Side-chain changes in a minibinder against a Salinibacterium roadblock/LC7 protein

A helical surface that mixes aliphatic side chains with acidic and basic ones poses two problems for a binder: it must cover the nonpolar groups, and it must not strip water from charged groups without offering them partners. Here that surface belongs to a roadblock/LC7 domain-containing protein from an unclassified Salinibacterium, and the binder has 63 residues. All structures and binding effects below are computed, not measured.

Target sequence: MISAAAAPTDGTSRDVDVDAPPTRTEPTLPAHLDPAIIEAATITLRELHSDFPSLLAAMVLTDDGFEIARTPALRRRTDAEPDHRLASMASSMQALSEAVSRELALGTTGLALIEADGGRVLFRRVPDHEIVLAAVLRDDDTIGRGMALTARLVKSLSVALRIARVAGEADAPPAD

Starting binder: SSEEVKAALRILLRIAARIISGGNPDEYVPTVLKLARNGNPKVREAALMAFEEIEEERRERRR

Here is the predicted structure of the unmutated complex.
Amino acid sequence: MISAAAAPTDGTSRDVDVDAPPTRTEPTLPAHLDPAIIEAATITLRELHSDFPSLLAAMVLTDDGFEIARTPALRRRTDAEPDHRLASMASSMQALSEAVSRELALGTTGLALIEADGGRVLFRRVPDHEIVLAAVLRDDDTIGRGMALTARLVKSLSVALRIARVAGEADAPPAD
Amino acid sequence: SSEEVKAALRILLRIAARIISGGNPDEYVPTVLKLARNGNPKVREAALMAFEEIEEERRERRR
């Protein structure tokens, strides 16, 4: 388990326990700027995209709306601001769907779906990584196949990001 | 070296993605086991993560 984004806050009067739990801010790169995370997400998207013709496009983005990777790479990231508008919209869609689920006491959001004339967009959270998947699917596939495909993408991303954090440790000097 | 570690990790990332996307897990066992014996502990740790995924996928496909 990687807890780089953990924010243990409490109202306890003792400071002695802060060293046992992760209480300090660690100098880690945001996921969308971390080369190991970007590469792992890119490889994962490319591998699954090549196996599933119904997947028109996919994007992996941070909870706060920054693109980590996409497939296909239809354009280079020469100026990053335009790439982040779609990521910002996707993160907002996921956050809103989660807020609706909480309001209705339905628990954790499994997925959110946009059904449009030209295709479908499925949004899913990647567990334990504060990352969102947005996948664009052809409209000639079933919703069930899209759900299965995106579940496999999310599982593959979760594994890939665990592996990538090992790579980041290999490049960085030991903390402290 | 850092470049050797990066190359090994890329191989493991591709293996994990291929298995989850429907590839045959048994095809990759020899490669993952070789990397699990790599001299670098980061490579060994990543290989064990990939092997866990192989075993989980085998288990799921038997259902």
């Amino acid at each position: 388990m990687i807890s780089a984004a953990a924010a243990p806050t409490d109202g306890t009067s003792r400071d002695v326990d802060v060293d046992a739990p992760p209480t300090r801010t660690e100098p880690t790169l945001p996921a969308h700027l971390d080369p190991a995370i970007i590469e792992a997400a890119t490889i994962t998207l490319r591998e699954l995209h090549s196996d599933f013709p119904s997947l028109l496009a996919a994007m992996v983005l941070t909870d706060d709306g920054f693109e980590i990777a996409r497939t296909p790479a239809l354009r280079r990231r020469t100026d990053a601001e335009p790439d982040h508008r779609l990521a910002s919209m996707a993160s907002s869609m996921q956050a809103l769907s989660e807020a609706v689920s909480r309001e209705l006491a339905l628990g954790t959001t499994g997925l959110a779906l946009i059904e449009a004339d030209g295709g479908r967009v499925l949004f899913r959270r990647v567990p334990d990584h504060e990352i969102v998947l947005a996948a664009v699917l052809r409209d000639d596939d079933t919703i069930g196949r899209g759900m299965a495909l995106t579940a496999r993408l999310v599982k593959s991303l979760s594994v890939a990001l665990r592996i990538a954090r090992v790579a980041g440790e290999a490049d960085a000097p030991p903390a402290d | 070296s850092s470049e050797e570690v990066k190359a090994a990790l890329r191989i493991l990332l591709r293996i994990a993605a291929r298995i989850i996307s429907g590839g045959n897990p048994d095809e990759y066992v020899p490669t993952v086991l070789k990397l699990a014996r790599n001299g670098n502990p980061k490579v060994r740790e990543a290989a064990l993560m990939a092997f866990e995924e192989i075993e989980e996928e085998r288990r799921e496909r038997r259902r």

Each step applies one or two binder mutations to the reference, the best design up to that point.

Step 1 introduces A16V, which is predicted to strengthen binding greatly. The alanine only grazes target Ser156 and Val159, whereas valine rests against Val159. Its two extra methyl groups probably improve the nonpolar fit enough to outweigh a lost hydrogen bond between the binder's Ile20 backbone and target Arg152. This design becomes the reference.

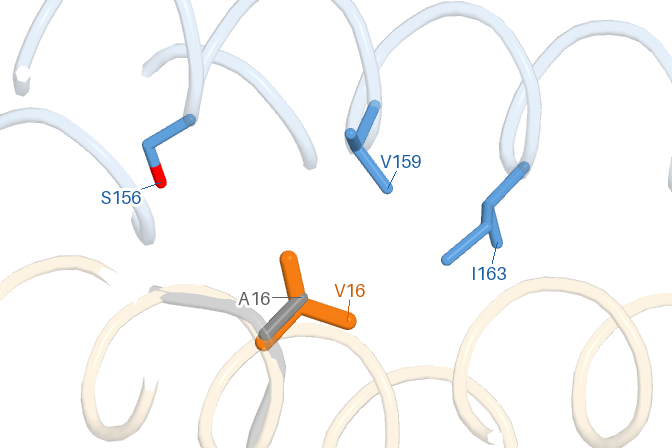
A16V beside target Ser156, Val159 and Ile163, with the old side chain gray, the new one orange and target residues blue. These views use one predicted model apiece and draw its polar contacts as dashes; the text follows the consensus of the predictions, so the two can differ.

In step 2, R10N+R14N, predicted affinity falls sharply. The arginines form salt bridges with target Glu39 and Glu47, respectively. Both asparagines touch target Ile43, and Asn10 hydrogen-bonds to Glu39, but neither bridge survives. Losing both reach and charge beside these glutamates is a plausible cause.

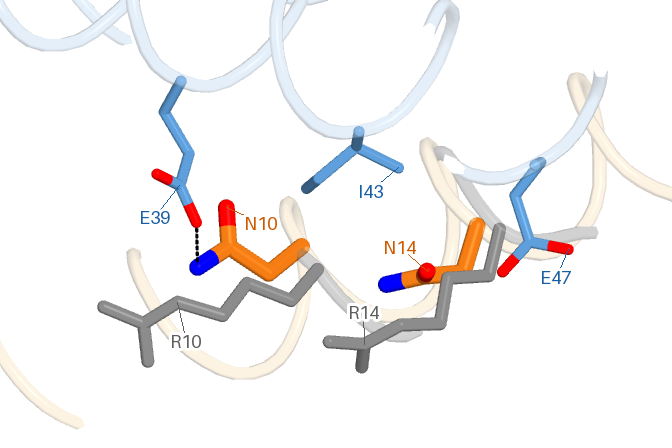
R10N+R14N with target Glu39, Ile43 and Glu47.

Step 3, V16A+A17N, is predicted to be strongly deleterious. Position 16 loses most of its contact with target Val159, and binder Leu13 parts from target Ile163. Where Ala17 lies against target Glu47, asparagine hydrogen-bonds to both Thr44 and Glu47. These bonds apparently fail to repay the lost packing and the cost of desolvating an amide.

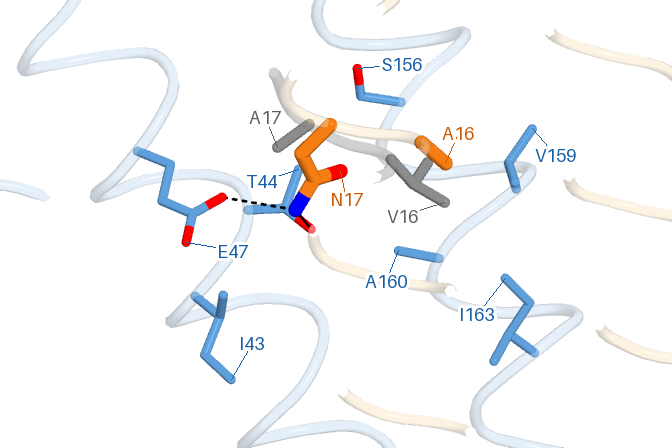
V16A+A17N with target Thr44, Glu47, Ser156 and Val159.

With A17M+I20L in step 4, predicted affinity decreases. Methionine adds target Thr44 and Ser156 to the alanine's contact with Glu47. Leu20 regains the backbone hydrogen bond to target Arg152 but packs only against Ser156, while isoleucine also covers Arg152 and Lys155. That narrower coverage may contribute, as may a lost salt bridge between binder Glu56 and target Lys155.

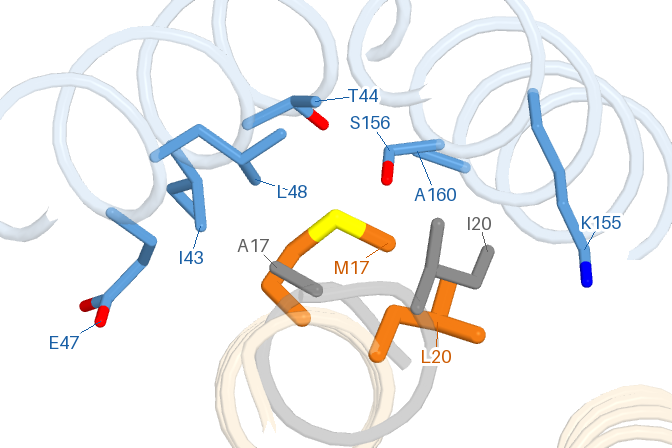
A17M+I20L among target Thr44, Glu47, Lys155 and Ser156.

Step 5 makes K6R+S21G, and predicted affinity rises. Neither residue at position 6 contacts the target steadily. Ser21 sits against target Asp51, while glycine only skims Leu48, Asp51 and Phe52, and the binder's Ile20 backbone again bonds to target Arg152. Removing the side chain may let the helix settle better, although neither mutation is tested alone. Both are carried forward.

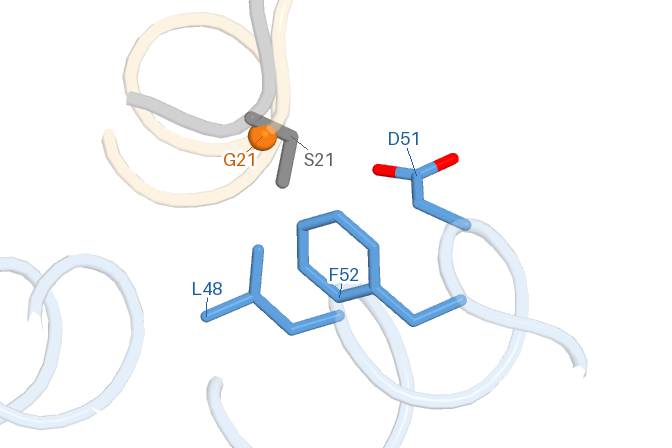
S21G facing target Leu48, Asp51 and Phe52.

R18K+E56S, in step 6, is predicted to be neutral. Lysine preserves the arginine's salt bridge to target Glu47, while serine gives up the glutamate's bridge to target Lys155. Either that bridge is dispensable or a new one, from binder Arg6 to target Asp171, may offset it. The reference is unchanged.

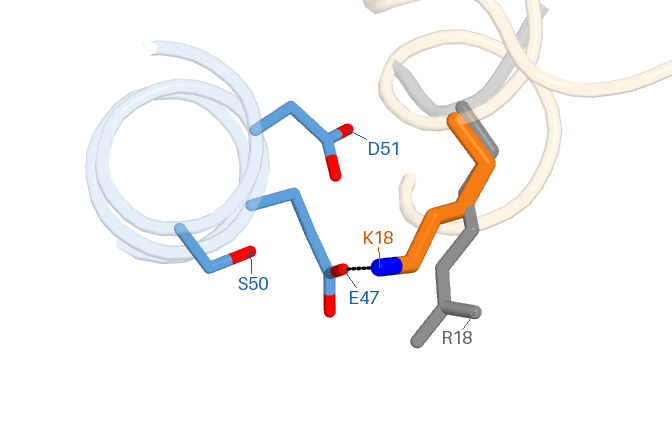
R18K near target Glu47, Ser50 and Asp51.

Step 7 brings V16Y+E57W, which is predicted to weaken binding markedly. Tyrosine keeps the contact with target Val159 and adds Ser156. Tryptophan lies against target Arg152 but cannot reproduce the glutamate's salt bridges to Arg152 and Lys155. Binder Glu45 and Met49 also leave target Val166, suggesting that the bulky rings disturb the wider fit.

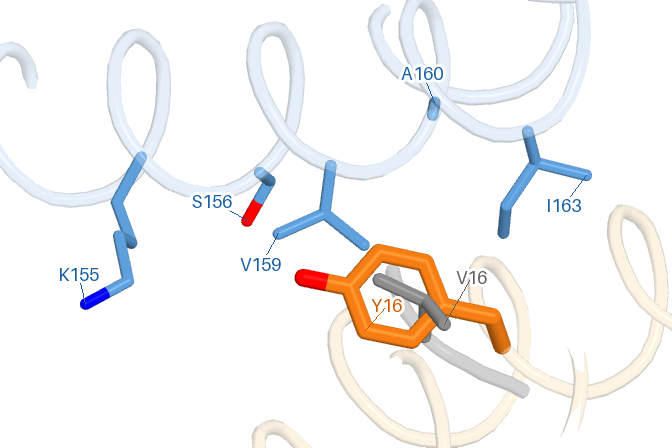
V16Y with target Lys155, Ser156, Val159 and Ile163.

Predicted affinity holds about level in step 8, R14M+A46M. Met14 touches target Glu47 as the arginine does, without placing a positive charge near target Arg46. Binder Met46 extends the alanine's contact with target Ile163 to Val166 and Ala167. Lost salt bridges from binder Glu52 and Glu56 may cancel these gains, and the pair is not kept.

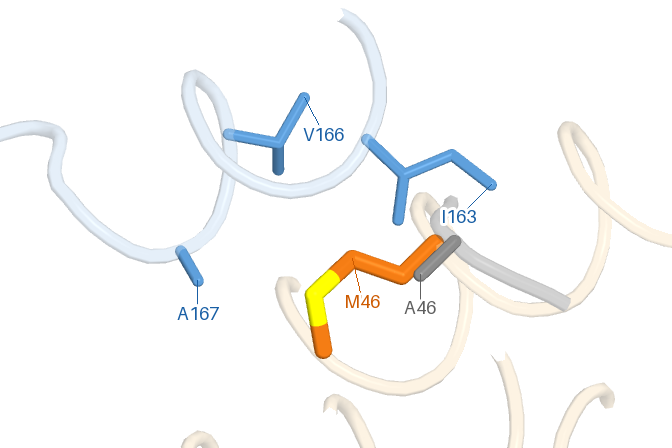
A46M beside target Ile163, Val166 and Ala167.

Step 9, R10Q, is roughly equivalent to the reference by the score and is not retained. Glutamine keeps the packing against target Glu39 and Ile43, with a hydrogen bond to Glu39 replacing the salt bridge. A charge at position 10 thus seems optional, perhaps because binder Arg6 takes over the pairing with Glu39.

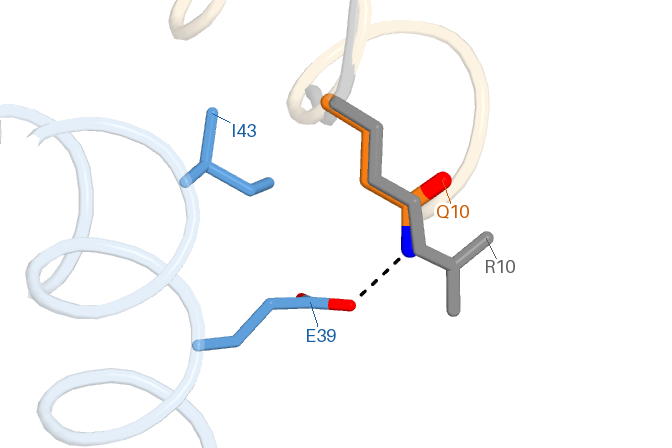
R10Q with target Glu39 and Ile43.

In step 10, K42L+E57S, predicted affinity decreases steeply. Leucine adds target Ile163 to the lysine's contacts with Val166 and Ala167, while serine forfeits the bridges to target Arg152 and Lys155. The binder shifts, its Leu9 leaving target Ala167 and its Leu13 leaving Ile163. Glu57 may help to hold the binder in register, though either mutation could drive the movement.

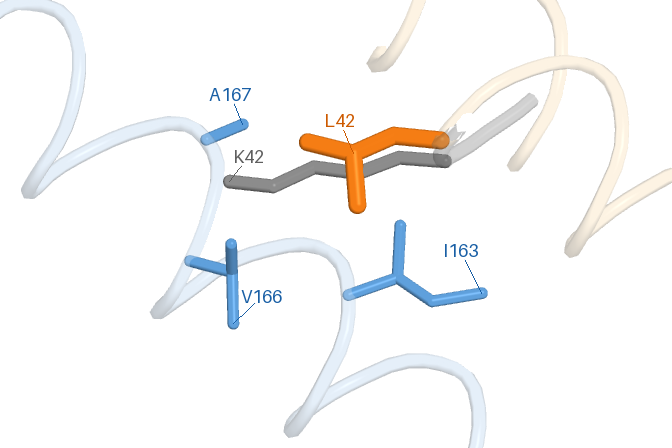
K42L near target Ile163, Val166 and Ala167, with the old binder superposed on the new pose.

R18V+I19E, step 11, is far inferior by the score. Valine scarcely reaches target Glu47, the arginine's salt-bridge partner. Ile19 only brushes target Arg152, and its replacement finds no stable contact. Bridges from binder Glu52 and Glu56 also disappear. Lost charge pairing is a likely factor, but the contacts do not reveal what Glu19 contributes.

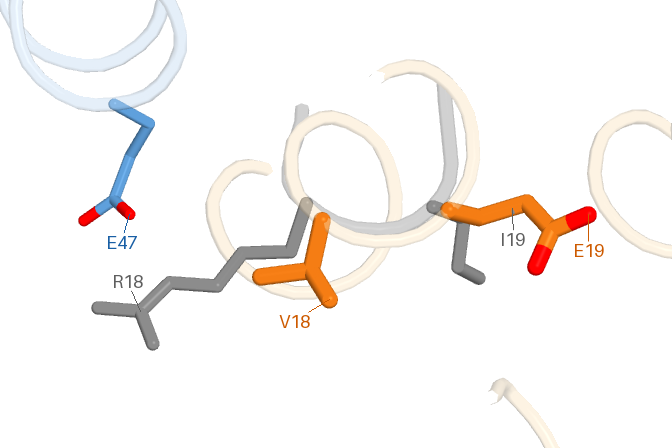
R18V+I19E and target Glu47, with the old binder superposed on the new pose.

Step 12 introduces E53K+E57D, and predicted affinity falls substantially. Position 53 trades a salt bridge with target Lys155 for contact with Val159 and a like charge near Arg162. Asp57, one methylene shorter than glutamate, hardly reaches target Arg152 or Lys155. This basic patch appears to need both negative charge and sufficient length.

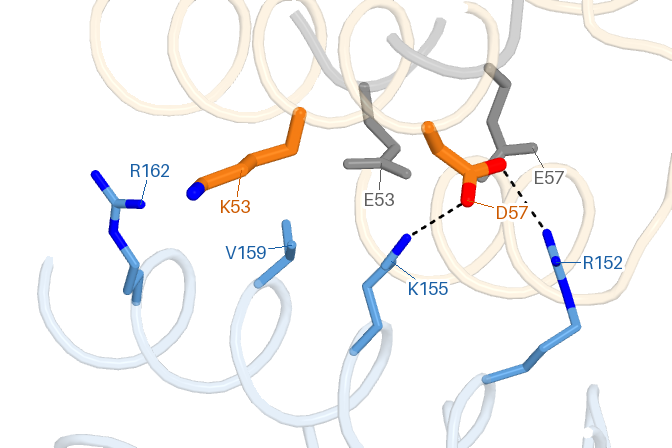
E53K+E57D opposite target Arg152, Lys155, Val159 and Arg162.

G21V+E53I, in step 13, is predicted to be highly deleterious. Valine packs against target Leu48, Asp51 and Phe52, which glycine merely approaches, and Ile53 meets target Val159 instead of pairing with Lys155. The added nonpolar contact may be outweighed by crowding at position 21, by the missing salt bridge, or by both.

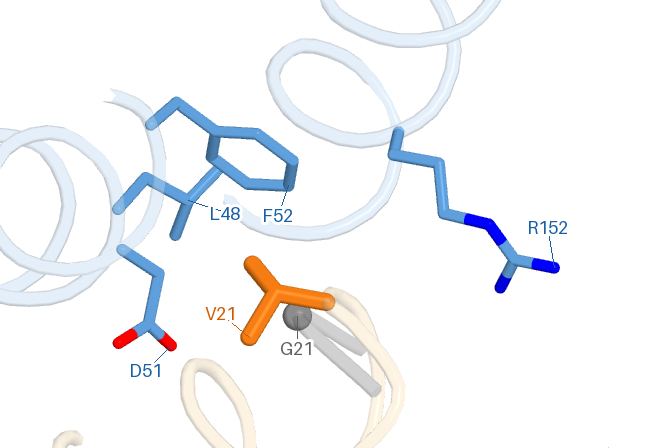
G21V with target Leu48, Asp51, Phe52 and Arg152.

Step 14, L13F+K42S, leaves predicted affinity essentially unchanged. Phenylalanine retains the leucine's contacts with target Ala40, Ile43, Ala160 and Ile163 and adds Glu39 and Ala164. Ser42 keeps target Ala167 but loses Val166. The site seems to accommodate a ring, although opposing effects could be hidden in the pair. Neither mutation is adopted.

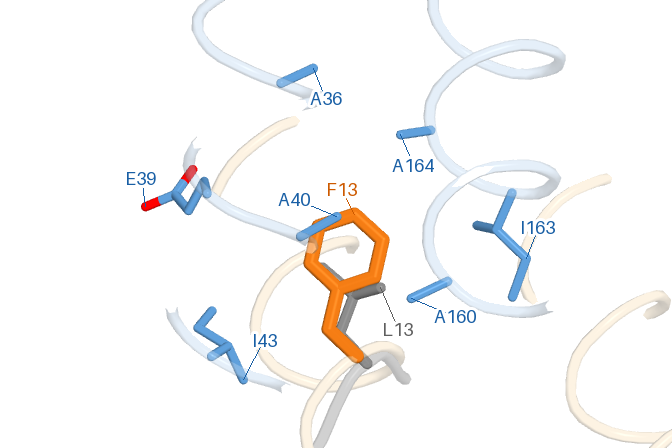
L13F among target Ala40, Ile43, Ala160, Ile163 and Ala164.

In step 15, L13M+A46N is predicted to weaken binding. Methionine keeps the leucine's partners and adds target Ala164, while asparagine, like alanine, touches target Ile163. Binder Glu45 and Met49 lose contact with target Val166. A polar amide against a nonpolar surface could explain the decline, as could the cost of ordering a flexible methionine.

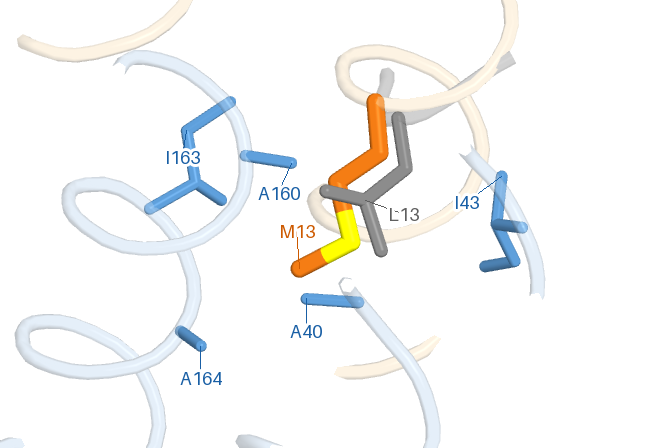
L13M with target Ala40, Ile43, Ala160, Ile163 and Ala164.

With L13I+G23R in step 16, predicted affinity increases. Isoleucine contacts the same target residues as leucine, and binder Leu9 gains target Ile163. In the binder's loop, Gly23 has no steady partner, whereas arginine forms a salt bridge with target Asp51. That bridge is an attractive explanation, but its effect cannot be separated from the repacking. Both mutations enter the reference.

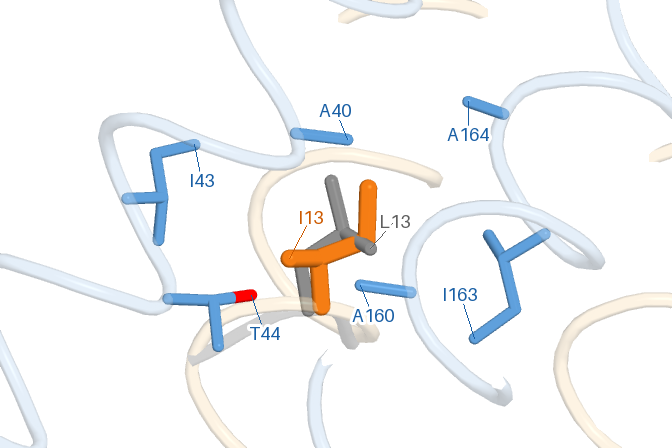
L13I among target Ala40, Ile43, Ala160 and Ile163.

Step 17, V16A+A17P, is inferior by the score. Alanine again loosens the contact with target Val159. Proline keeps target Glu47 and adds contact with Leu48 and a backbone hydrogen bond to Arg152, but binder Ile20 no longer packs against that arginine and binder Glu57 no longer bridges to it. Lacking an amide hydrogen, proline may also strain the helix.

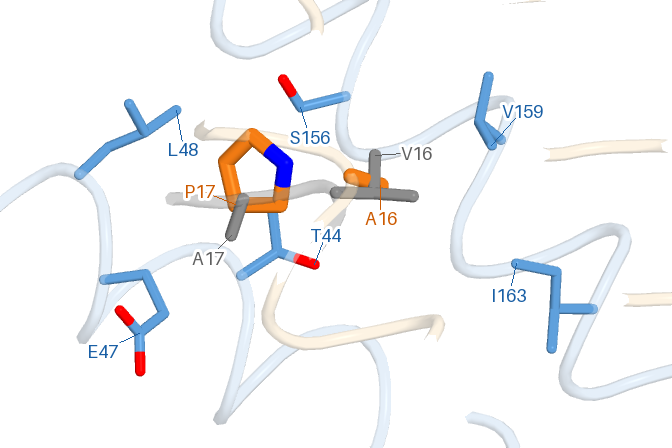
V16A+A17P with target Glu47, Leu48, Ser156 and Val159.

The best design overall is that of step 16, which carries K6R+L13I+A16V+S21G+G23R. It is far superior to the starting binder by the score, and its interface is predicted with confidence.

Final binder: SSEEVRAALRILIRIVARIIGGRNPDEYVPTVLKLARNGNPKVREAALMAFEEIEEERRERRR

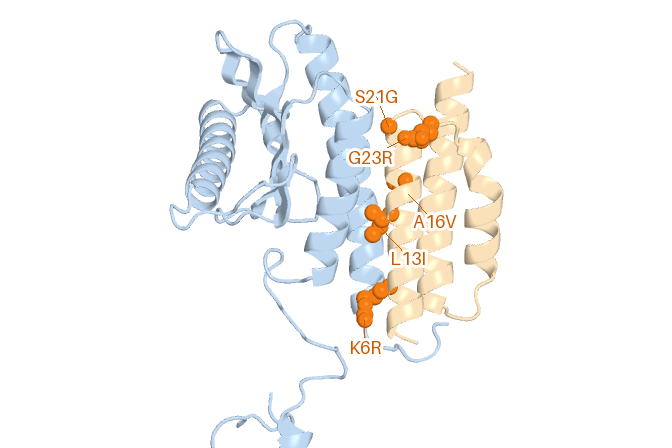
The final complex, with the target pale blue, the binder pale orange and side chains that differ from the start as orange spheres.

The predictions favor a nonpolar center flanked by complementary charges. Binder Ile13 spans target Ala40, Ile43, Ala160 and Ile163, while binder Leu9, Ala46 and Met49 together cover target Ile163, Val166 and Ala167. Valine at position 16, against target Val159, is the only improvement isolated by a single mutation. Binder Ile20 lies along target Arg152, Lys155 and Ser156, and the favored designs keep its neighbors small, with alanine at 17 and glycine at 21.

On the acidic flank, the predictions favor long basic side chains, with binder Arg10 facing target Glu39, Arg14 and Arg18 facing Glu47, and Arg23 facing Asp51. Glutamine at 10 is tolerated, as are methionine at 14 and lysine at 18 within their pairs. On the basic flank, they favor glutamates at binder positions 53 and 57 to meet target Lys155 and Arg152. The changes to avoid, all inferred from paired mutations, are replacing either glutamate, putting short uncharged residues opposite the acidic flank, enlarging positions 17 or 21, and trading nonpolar packing for polar groups near the center.